# Residue replacements in a minibinder against a bacterial Ldh family oxidoreductase

Target sequence: MSDTPKLETITHDPDFLEHCYRKVLLALEFSDEHAQIVAACVSDGDRNGKLTQGMGVFEIPVLLARTGTMDVEAIPEIVDDGPTWVVVDAYRSSGQWAVSMAMEAAIEKARTSAIAIGFVRNFNDAGAFGTYVRLAAREGMFALATNNSLPLVSPWGGMENVLSGAPFAAASPGGEHPPIVSDIQAIEVHDGDLSEAYFQGMKLKGEFLVNPDTGELTADPAPYFQQMDDYGRISDCTAPTVFGTPRMYAFNLFTEMLSTLINPGARSSPDTPGPPSYWLEPRDEPLTGGACMIVIDPSHWMPAEEPGQKSDRLVEQVKAARRRPGVDEIFLPGERGWKAMERAEPVQILPAHWESFVQIVESVGLTISGLKADFDSA

Starting binder sequence: MIEEKAKELAEKMKESYKNGEFTYEIIKEFMSEISEIEEESTTKEEAYAVFKLRALFLILSYIEMEKS

Co-folded model of the target and the binder:
């Protein structure tokens, strides 16, 4: 047997990583509050144990700040509200700040009025929406949240990308067991899946591509993934992608309806610019569509502890189901991430994410060792 | 010129991956080469080319991790 080293994740202290994120953002001229919020949202992804949500996406706010596509000096504002609604304009600030502001306001309004809806417009990226719905679950409330994004998916029956693989998250209060947190993309396949299948010489798990010559569905990315433009775009597939099923397509449109059609000033996905403009061009107009959240405080019509008790019973009944061979435990969505966050467990980072992050740190005139010394002395 | 350097490095990374040569030491070397290209970038088009090059670097490394 060869002893050739294998790639392994690297374990890090999440408090230290959050410190590093904040310091890098400050070096990029984010204000103290802006940097703290964005760093906390990225760190939430690390702490939740999702290898592709934390450090791996930190380069996005860095890119947006460096290109001026994000206005790091802008401050999101509540531009309209009432007893049960809030509208936040991000003014091209980070989505993390604006969505956090809207979620916190919606939580407070639900505390008073039982139900509140929040809208956010005029931002590029807000990270994982599980971050925001967990805020409500910590307050004993239910929340759902979604946004639209770039036109990267074809409608069912189509062969042209006009819609997005929108995120949809929801969380309910927990009890002795963690809150149930659903945090999904409303698609079956995205660029990472396409790249993985292509580079491993495999087919997709289903017929999620449209042959651009015949209009027939296919699972084979190879004919369509070969020609990259001069800039080495790996994730661009020349075949349109589909939602996987008509049911997923219909569910995806629910996210568009909430995020844009009833959101003042938001753009639908077909009106949202694609790459490179999405990443590179500051605009006088909103660059992305919108976000929506709905928060419900059930303590208005039932005892405050009862939702968590009912959740515990459901979790126990689900976990008691007969398991398929080889399955040691049934997990609820969000269970493992919530436990990891509660225990403040060390986080796992991919080697390439780490090396990319170190380069970002050095590019702003900092060093990991300097940041460690600073962190340890505080 | 930076776009051409980025395209050449992208092909080198793809070939290294296909040849089974995508080790942690090679990952560090590729990140160093990406950094050099990024330092020479002066336009938004060049910055986007570097961003895509980093995306390729990250996805190939992730896929290699999955094989382990």

All structures, and all verdicts on whether binding rose, fell or held steady, were computed rather than measured.

## Lysine 14 to glutamine and leucine 60 to phenylalanine

In the starting binder, the initial baseline, Lys14 (helix 1) and Leu60 (helix 3) both lay against target Phe199. Incorporating glutamine and phenylalanine, respectively, was predicted to reduce affinity. Both new side chains still met Phe199, so the contacts did not explain the decline.

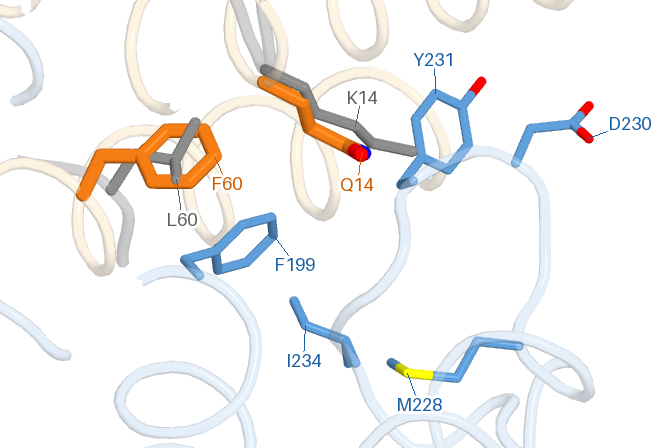
Lysine 14 to glutamine and leucine 60 to phenylalanine near target Phe199 and Tyr231, with old side chains gray, new ones orange and target residues blue. Dashes in these pictures mark polar contacts in a single prediction; the text counts only contacts that most of the models share.

## Glutamate 3 to tryptophan and lysine 44 to glycine

Binder Glu3 (helix 1) packed and hydrogen-bonded with target Tyr231, while Lys44 (helix 3) bonded to the target backbone at Thr67 and Leu280. When both replacements were introduced, the modelled complex was weaker. The binder could not be placed reliably, leaving its contacts uncertain. Glycine cannot make lysine's side-chain bonds and destabilizes helices, which may have contributed.

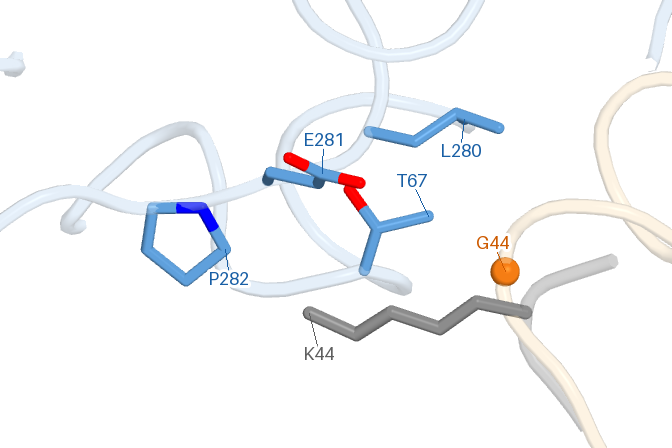
Lysine 44 to glycine, with target Thr67 and Leu280.

## Glutamate 3 to tryptophan and leucine 58 to isoleucine

The replacement of Glu3, beside target Tyr231, was paired with one at Leu58 (helix 3), which touched target Ala352 and His353. Set against the baseline, this variant was a weaker predicted binder. Trp3 met Tyr231 without hydrogen bonding, Ile58 kept only His353, and binder Lys7 lost its salt bridge to target Asp230. Isoleucine's branching near the backbone may have fitted less well.

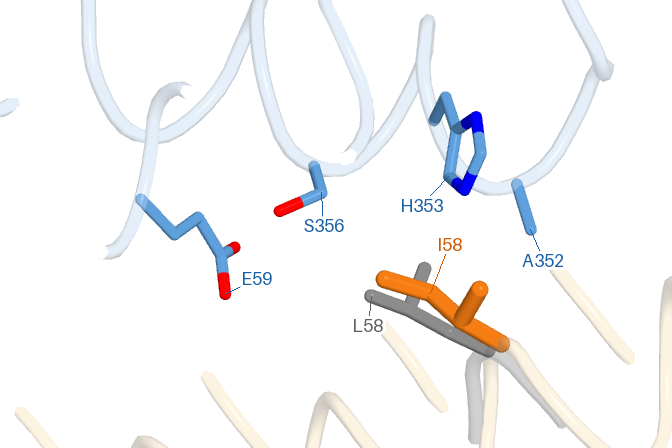
Leucine 58 to isoleucine, with target Ala352 and His353.

## Glutamate 3 to arginine, lysine 28 to histidine and glutamate 66 to isoleucine

Binder Glu3 bonded to target Tyr231, Lys28 (helix 2) rested on target Glu355, and Glu66 (helix 3) grazed target Glu196. Under these replacements, the interface was expected to become neither stronger nor weaker. Arg3 kept only packing with Tyr231, His28 added a hydrogen bond to Glu355, and Ile66 settled against Glu196. Gains and losses may have cancelled, and the baseline stood.

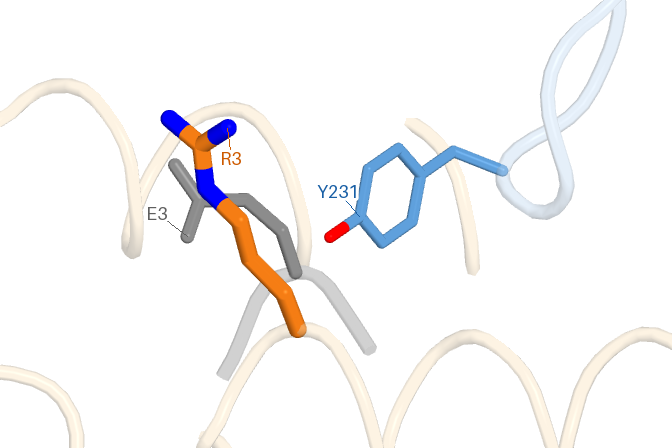
Glutamate 3 to arginine, with target Tyr231.

## Lysine 7 to tyrosine, serine 35 to asparagine and methionine 65 to phenylalanine

Binder Lys7 (helix 1) formed a salt bridge with target Asp230, Ser35 (helix 2) touched target Gln359, and Met65 (helix 3) lay on target Leu7, Glu8 and Leu350. This variant's computed binding was on par with that of the baseline, which was retained. Tyr7 gave up the salt bridge, Asn35 kept Gln359, and Phe65 met target Thr9, Leu51 and Leu350. New aromatic packing possibly offset the lost charge pair.

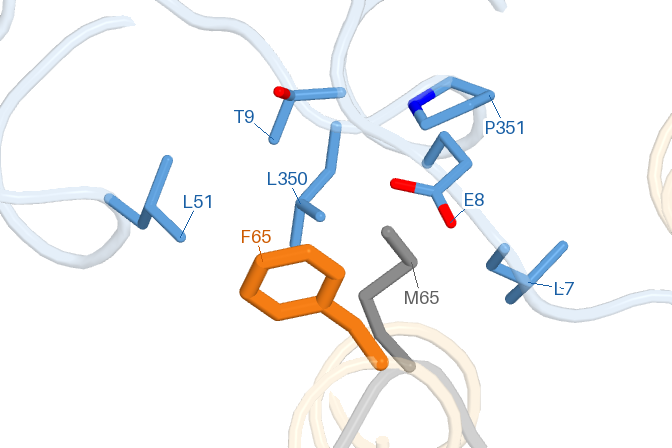
Methionine 65 to phenylalanine, with target Leu7, Thr9, Leu51 and Leu350.

## Lysine 52 to isoleucine, isoleucine 63 to tyrosine and glutamate 66 to histidine

In binder helix 3, Lys52 paired with target Asp229 and lay against target Tyr231 and Arg233. Ile63 touched target Glu196, Phe199 and Gln200, and Glu66 brushed Glu196. Incorporating all three replacements was predicted to lower affinity. Ile52 kept the packing without the salt bridge, Tyr63 left Phe199 and bonded to the backbone of target Asp193, and His66 made no lasting contact. Losing the charge at position 52 was one plausible cost.

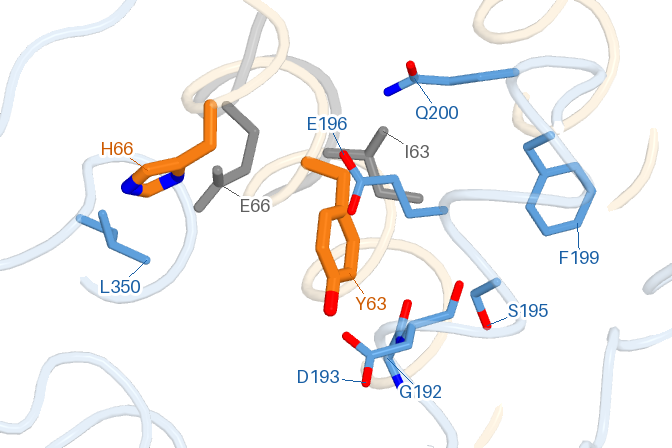
Isoleucine 63 to tyrosine and glutamate 66 to histidine, with target Asp193, Glu196 and Phe199.

## Lysine 14 to isoleucine, arginine 54 to lysine and serine 68 to glutamine

Binder Lys14 lay on target Phe199, and the terminal Ser68 on target Lys6. Arg54 (helix 3) formed a salt bridge with target Glu59 and hydrogen bonds with target Ser356 and Gln359. When these replacements were introduced, the modelled complex was tighter, and it became the baseline.

Ile14 stayed on Phe199, Gln68 gained a hydrogen bond to the backbone of target Leu7, and Lys54 only skimmed Glu59. That new bond, or a nonpolar partner for the Phe199 ring, may have outweighed the lost arginine contacts, but no replacement was isolated.

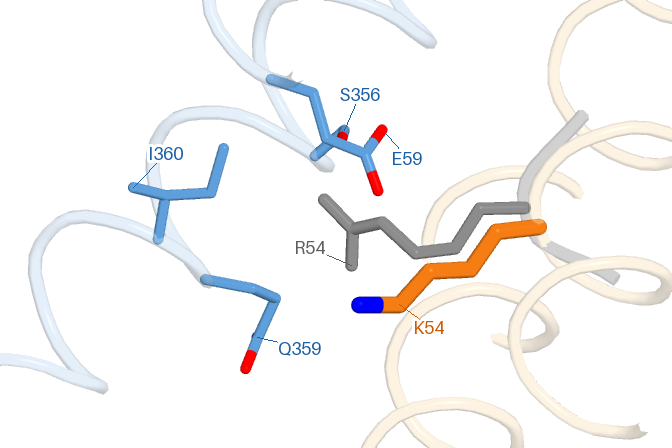
Arginine 54 to lysine, with target Glu59, Ser356 and Gln359.

## Lysine 28 to glutamate and isoleucine 63 to leucine

Binder Lys28 rested on target Glu355, and Ile63 on target Glu196 and Phe199. Compared with the new baseline, this variant was predicted to bind more weakly. Leu63 kept both partners, but Glu28 brought a negative charge close to Glu355, and binder Tyr24 lost its packing and hydrogen bond there. Repulsion between the carboxylates was the likely cause.

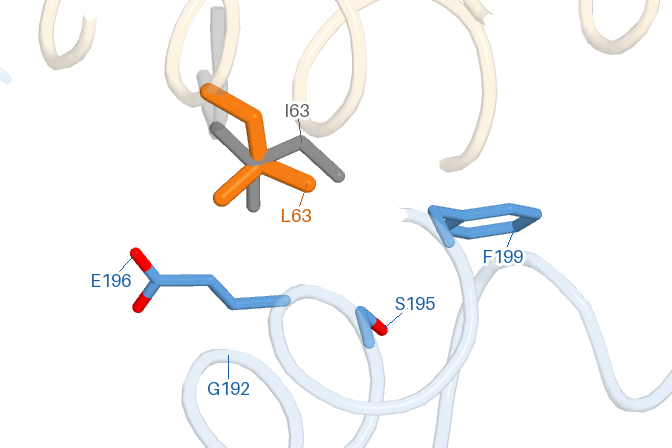
Isoleucine 63 to leucine, with target Glu196 and Phe199.

## Methionine 31 to phenylalanine and tyrosine 48 to valine

Binder Met31 (helix 2) lay along target Glu355, Ser356 and Gln359, while Tyr48 (helix 3) covered target Pro276 and Leu280. Under these replacements, the predicted interface became much weaker. Phe31 kept methionine's partners, whereas Val48 reached only Leu280. Valine was probably too short to cover this nonpolar patch.

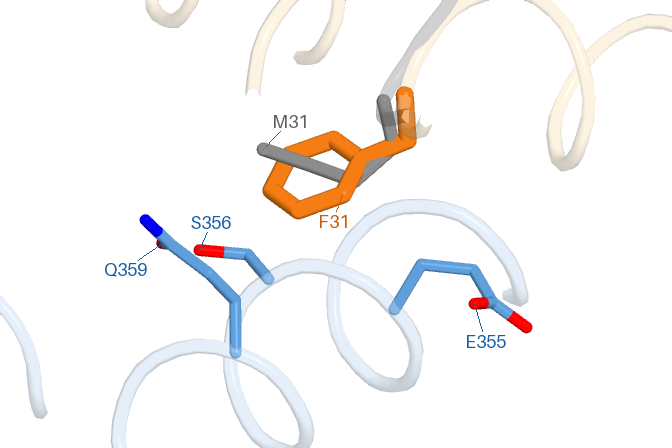
Methionine 31 to phenylalanine, with target Glu355, Ser356 and Gln359.

## Alanine 10 to valine and isoleucine 63 to leucine

Binder Ala10 (helix 1) touched target Tyr231, and Ile63 touched target Glu196 and Phe199. This variant's binding was computed to be stronger than the baseline's, and both replacements were carried forward. Val10 had no persistent target contact, Leu63 lay on target Ser195 and Glu196, and binder Lys44 bonded to the backbone of target Thr67. The contacts offered no clear explanation, although the result further implicated Glu28 in the earlier Leu63 variant's decline.

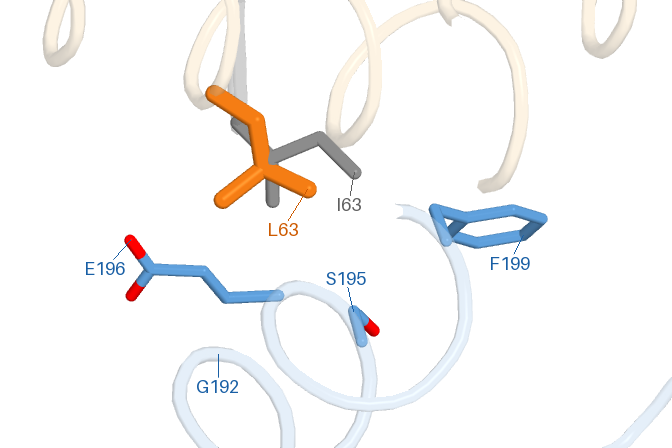
Isoleucine 63 to leucine, with target Ser195, Glu196 and Phe199.

## Lysine 52 to tyrosine, phenylalanine 57 to isoleucine and tyrosine 62 to threonine

In binder helix 3, Lys52 now formed a salt bridge with target Asp236, Phe57 met target Ala352, and Tyr62 met target Thr52 and Leu350. Incorporating these replacements was expected to reduce affinity. Tyr52 traded the salt bridge for a bond to the backbone of target Ile234, while Ile57 and Thr62 scarcely reached Ala352 and Leu350. Both the lost charge and the smaller side chains may have mattered.

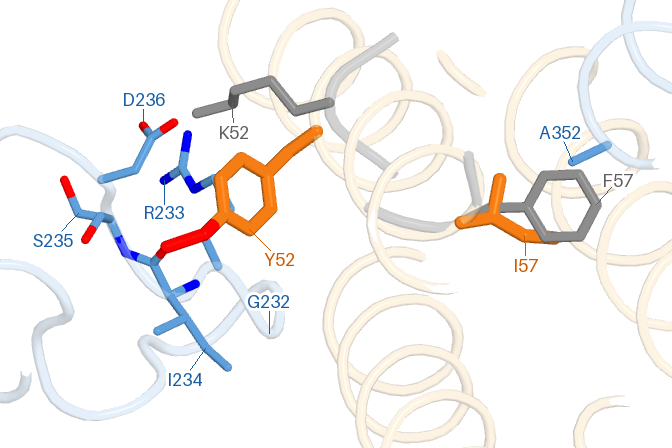
Lysine 52 to tyrosine and phenylalanine 57 to isoleucine, with target Ile234, Asp236 and Ala352.

## Tyrosine 48 to tryptophan and glutamine 68 to isoleucine

Binder Tyr48 hydrogen-bonded to target Asp236 and covered target Pro276, Trp279 and Leu280. Gln68 touched target Lys6 and bonded to the Leu7 backbone. When both were replaced, the modelled complex was far weaker. Trp48 extended its packing to target Pro275, but both hydrogen bonds vanished, as did the salt bridge from binder Glu38 to target Arg66. The bulkier ring may have displaced neighboring contacts, although Ile68 could share the blame.

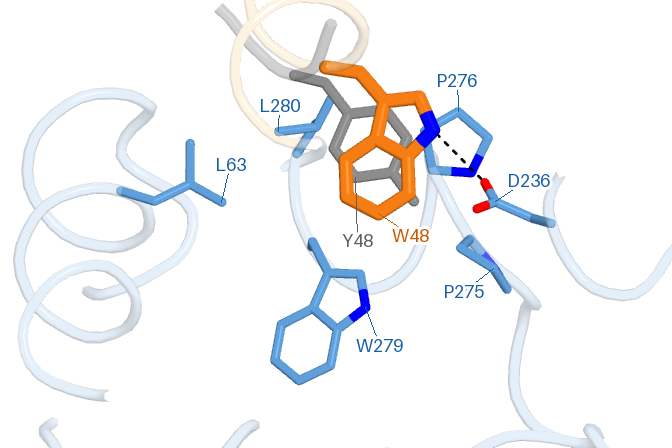
Tyrosine 48 to tryptophan, with target Asp236, Pro275, Pro276, Trp279 and Leu280.

## Glutamate 3 to glycine, lysine 18 to tryptophan and serine 35 to asparagine

Binder Glu3 lay on target Tyr231, while Lys18 (helix 1) and Ser35 grazed target Phe199 and Gln359, respectively. Against the baseline, this variant was a poorer predicted binder. Gly3 almost lost contact, Trp18 bonded to the Phe199 backbone, and Asn35 met Gln359, which lost its hydrogen bonds to binder Glu38 and Lys54. Those losses, or glycine loosening helix 1, may have been responsible.

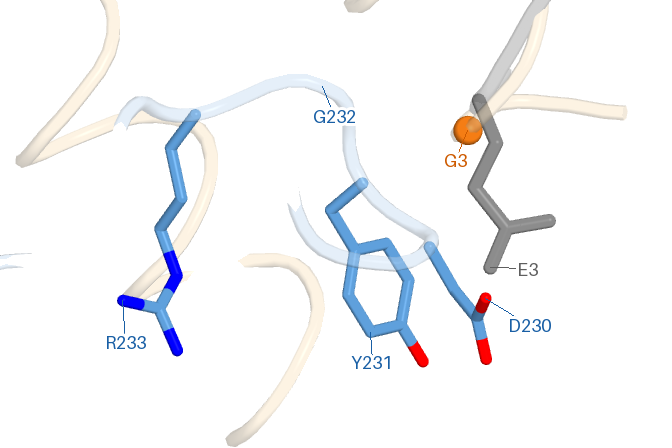
Glutamate 3 to glycine, with target Asp230, Tyr231 and Gly232.

## Phenylalanine 22 to leucine and glutamate 38 to aspartate

Binder Phe22, in a loop, brushed target Leu7. Glu38 (helix 2) formed a salt bridge with target Arg66 and a hydrogen bond with target Gln359. Under these replacements, the predicted interface became stronger, giving a new baseline. Leu22 remained peripheral, the shorter Asp38 kept only the Gln359 bond, and binder Lys54 gained one to target Ser356. This polar cluster may have fitted better, though the contacts did not clearly account for the gain.

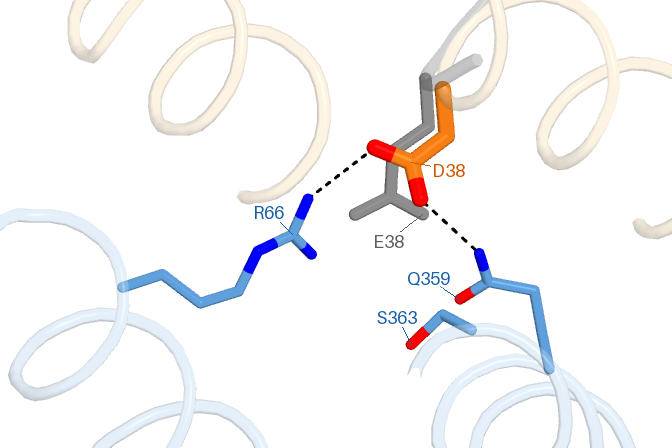
Glutamate 38 to aspartate, with target Arg66 and Gln359.

## Methionine 31 to phenylalanine and glutamate 64 to glutamine

Binder Met31 lay along target Glu355, Ser356 and Gln359, and Glu64 (helix 3) rested on target Leu7. This variant's predicted binding was on par with that of the baseline, which was kept. Phe31 exchanged Gln359 for target Ala352, and Gln64 made only slight contact with Leu7. The apparent tolerance of Phe31 suggested that Val48 had driven the earlier large decline.

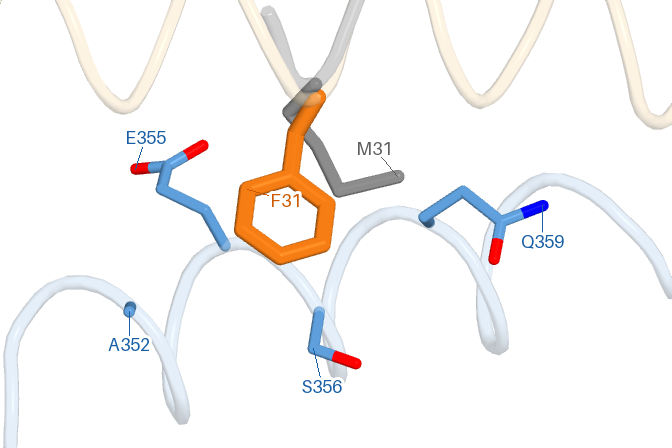
Methionine 31 to phenylalanine, with target Ala352, Glu355, Ser356 and Gln359.

## The resulting design and the target's preferences

The best design carried Val10, Ile14, Leu22, Asp38, Lys54, Leu63 and Gln68, and was predicted to bind far better than the starting binder, with a confidently modelled interface.

Final binder sequence: MIEEKAKELVEKMIESYKNGELTYEIIKEFMSEISEIDEESTTKEEAYAVFKLKALFLILSYLEMEKQ

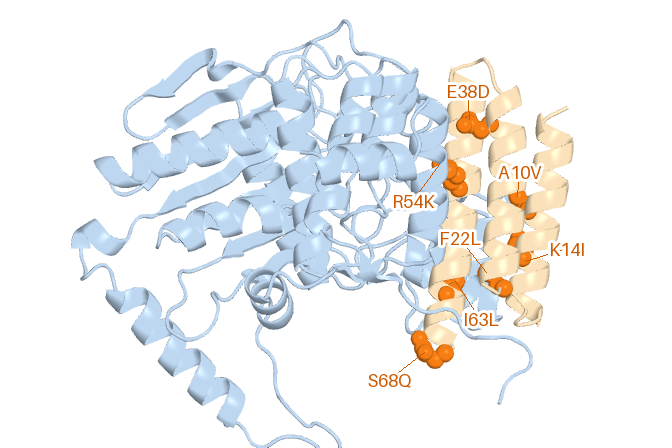
The final complex, with the target pale blue, the binder pale orange and side chains differing from the start as orange spheres.

Because replacements came in groups, single-position preferences remained inferences. The predictions favored nonpolar coverage of target Phe199 by binder Ile14, Tyr17, Leu56 and Leu60, and of target Leu350, Ala352 and His353 by binder Phe57, Leu58 and Tyr62. Binder Tyr48 suited the target's Pro276, Trp279 and Leu280 patch, where variants with either a smaller or a larger residue fared much worse. Position 31 accepted methionine or phenylalanine.

Among polar contacts, the predictions favored binder Lys52 near target Asp229 or Asp236, and Lys44 reaching the target's Leu280 backbone. In the final model, binder Lys54 paired with target Glu59 and joined Asp38 in bonding to target Gln359, while binder Tyr24 bonded to target Glu355. The predictions disfavored an acid at binder position 28, glycine at 3 or 44, an uncharged residue at 52, and smaller side chains at 57 and 62.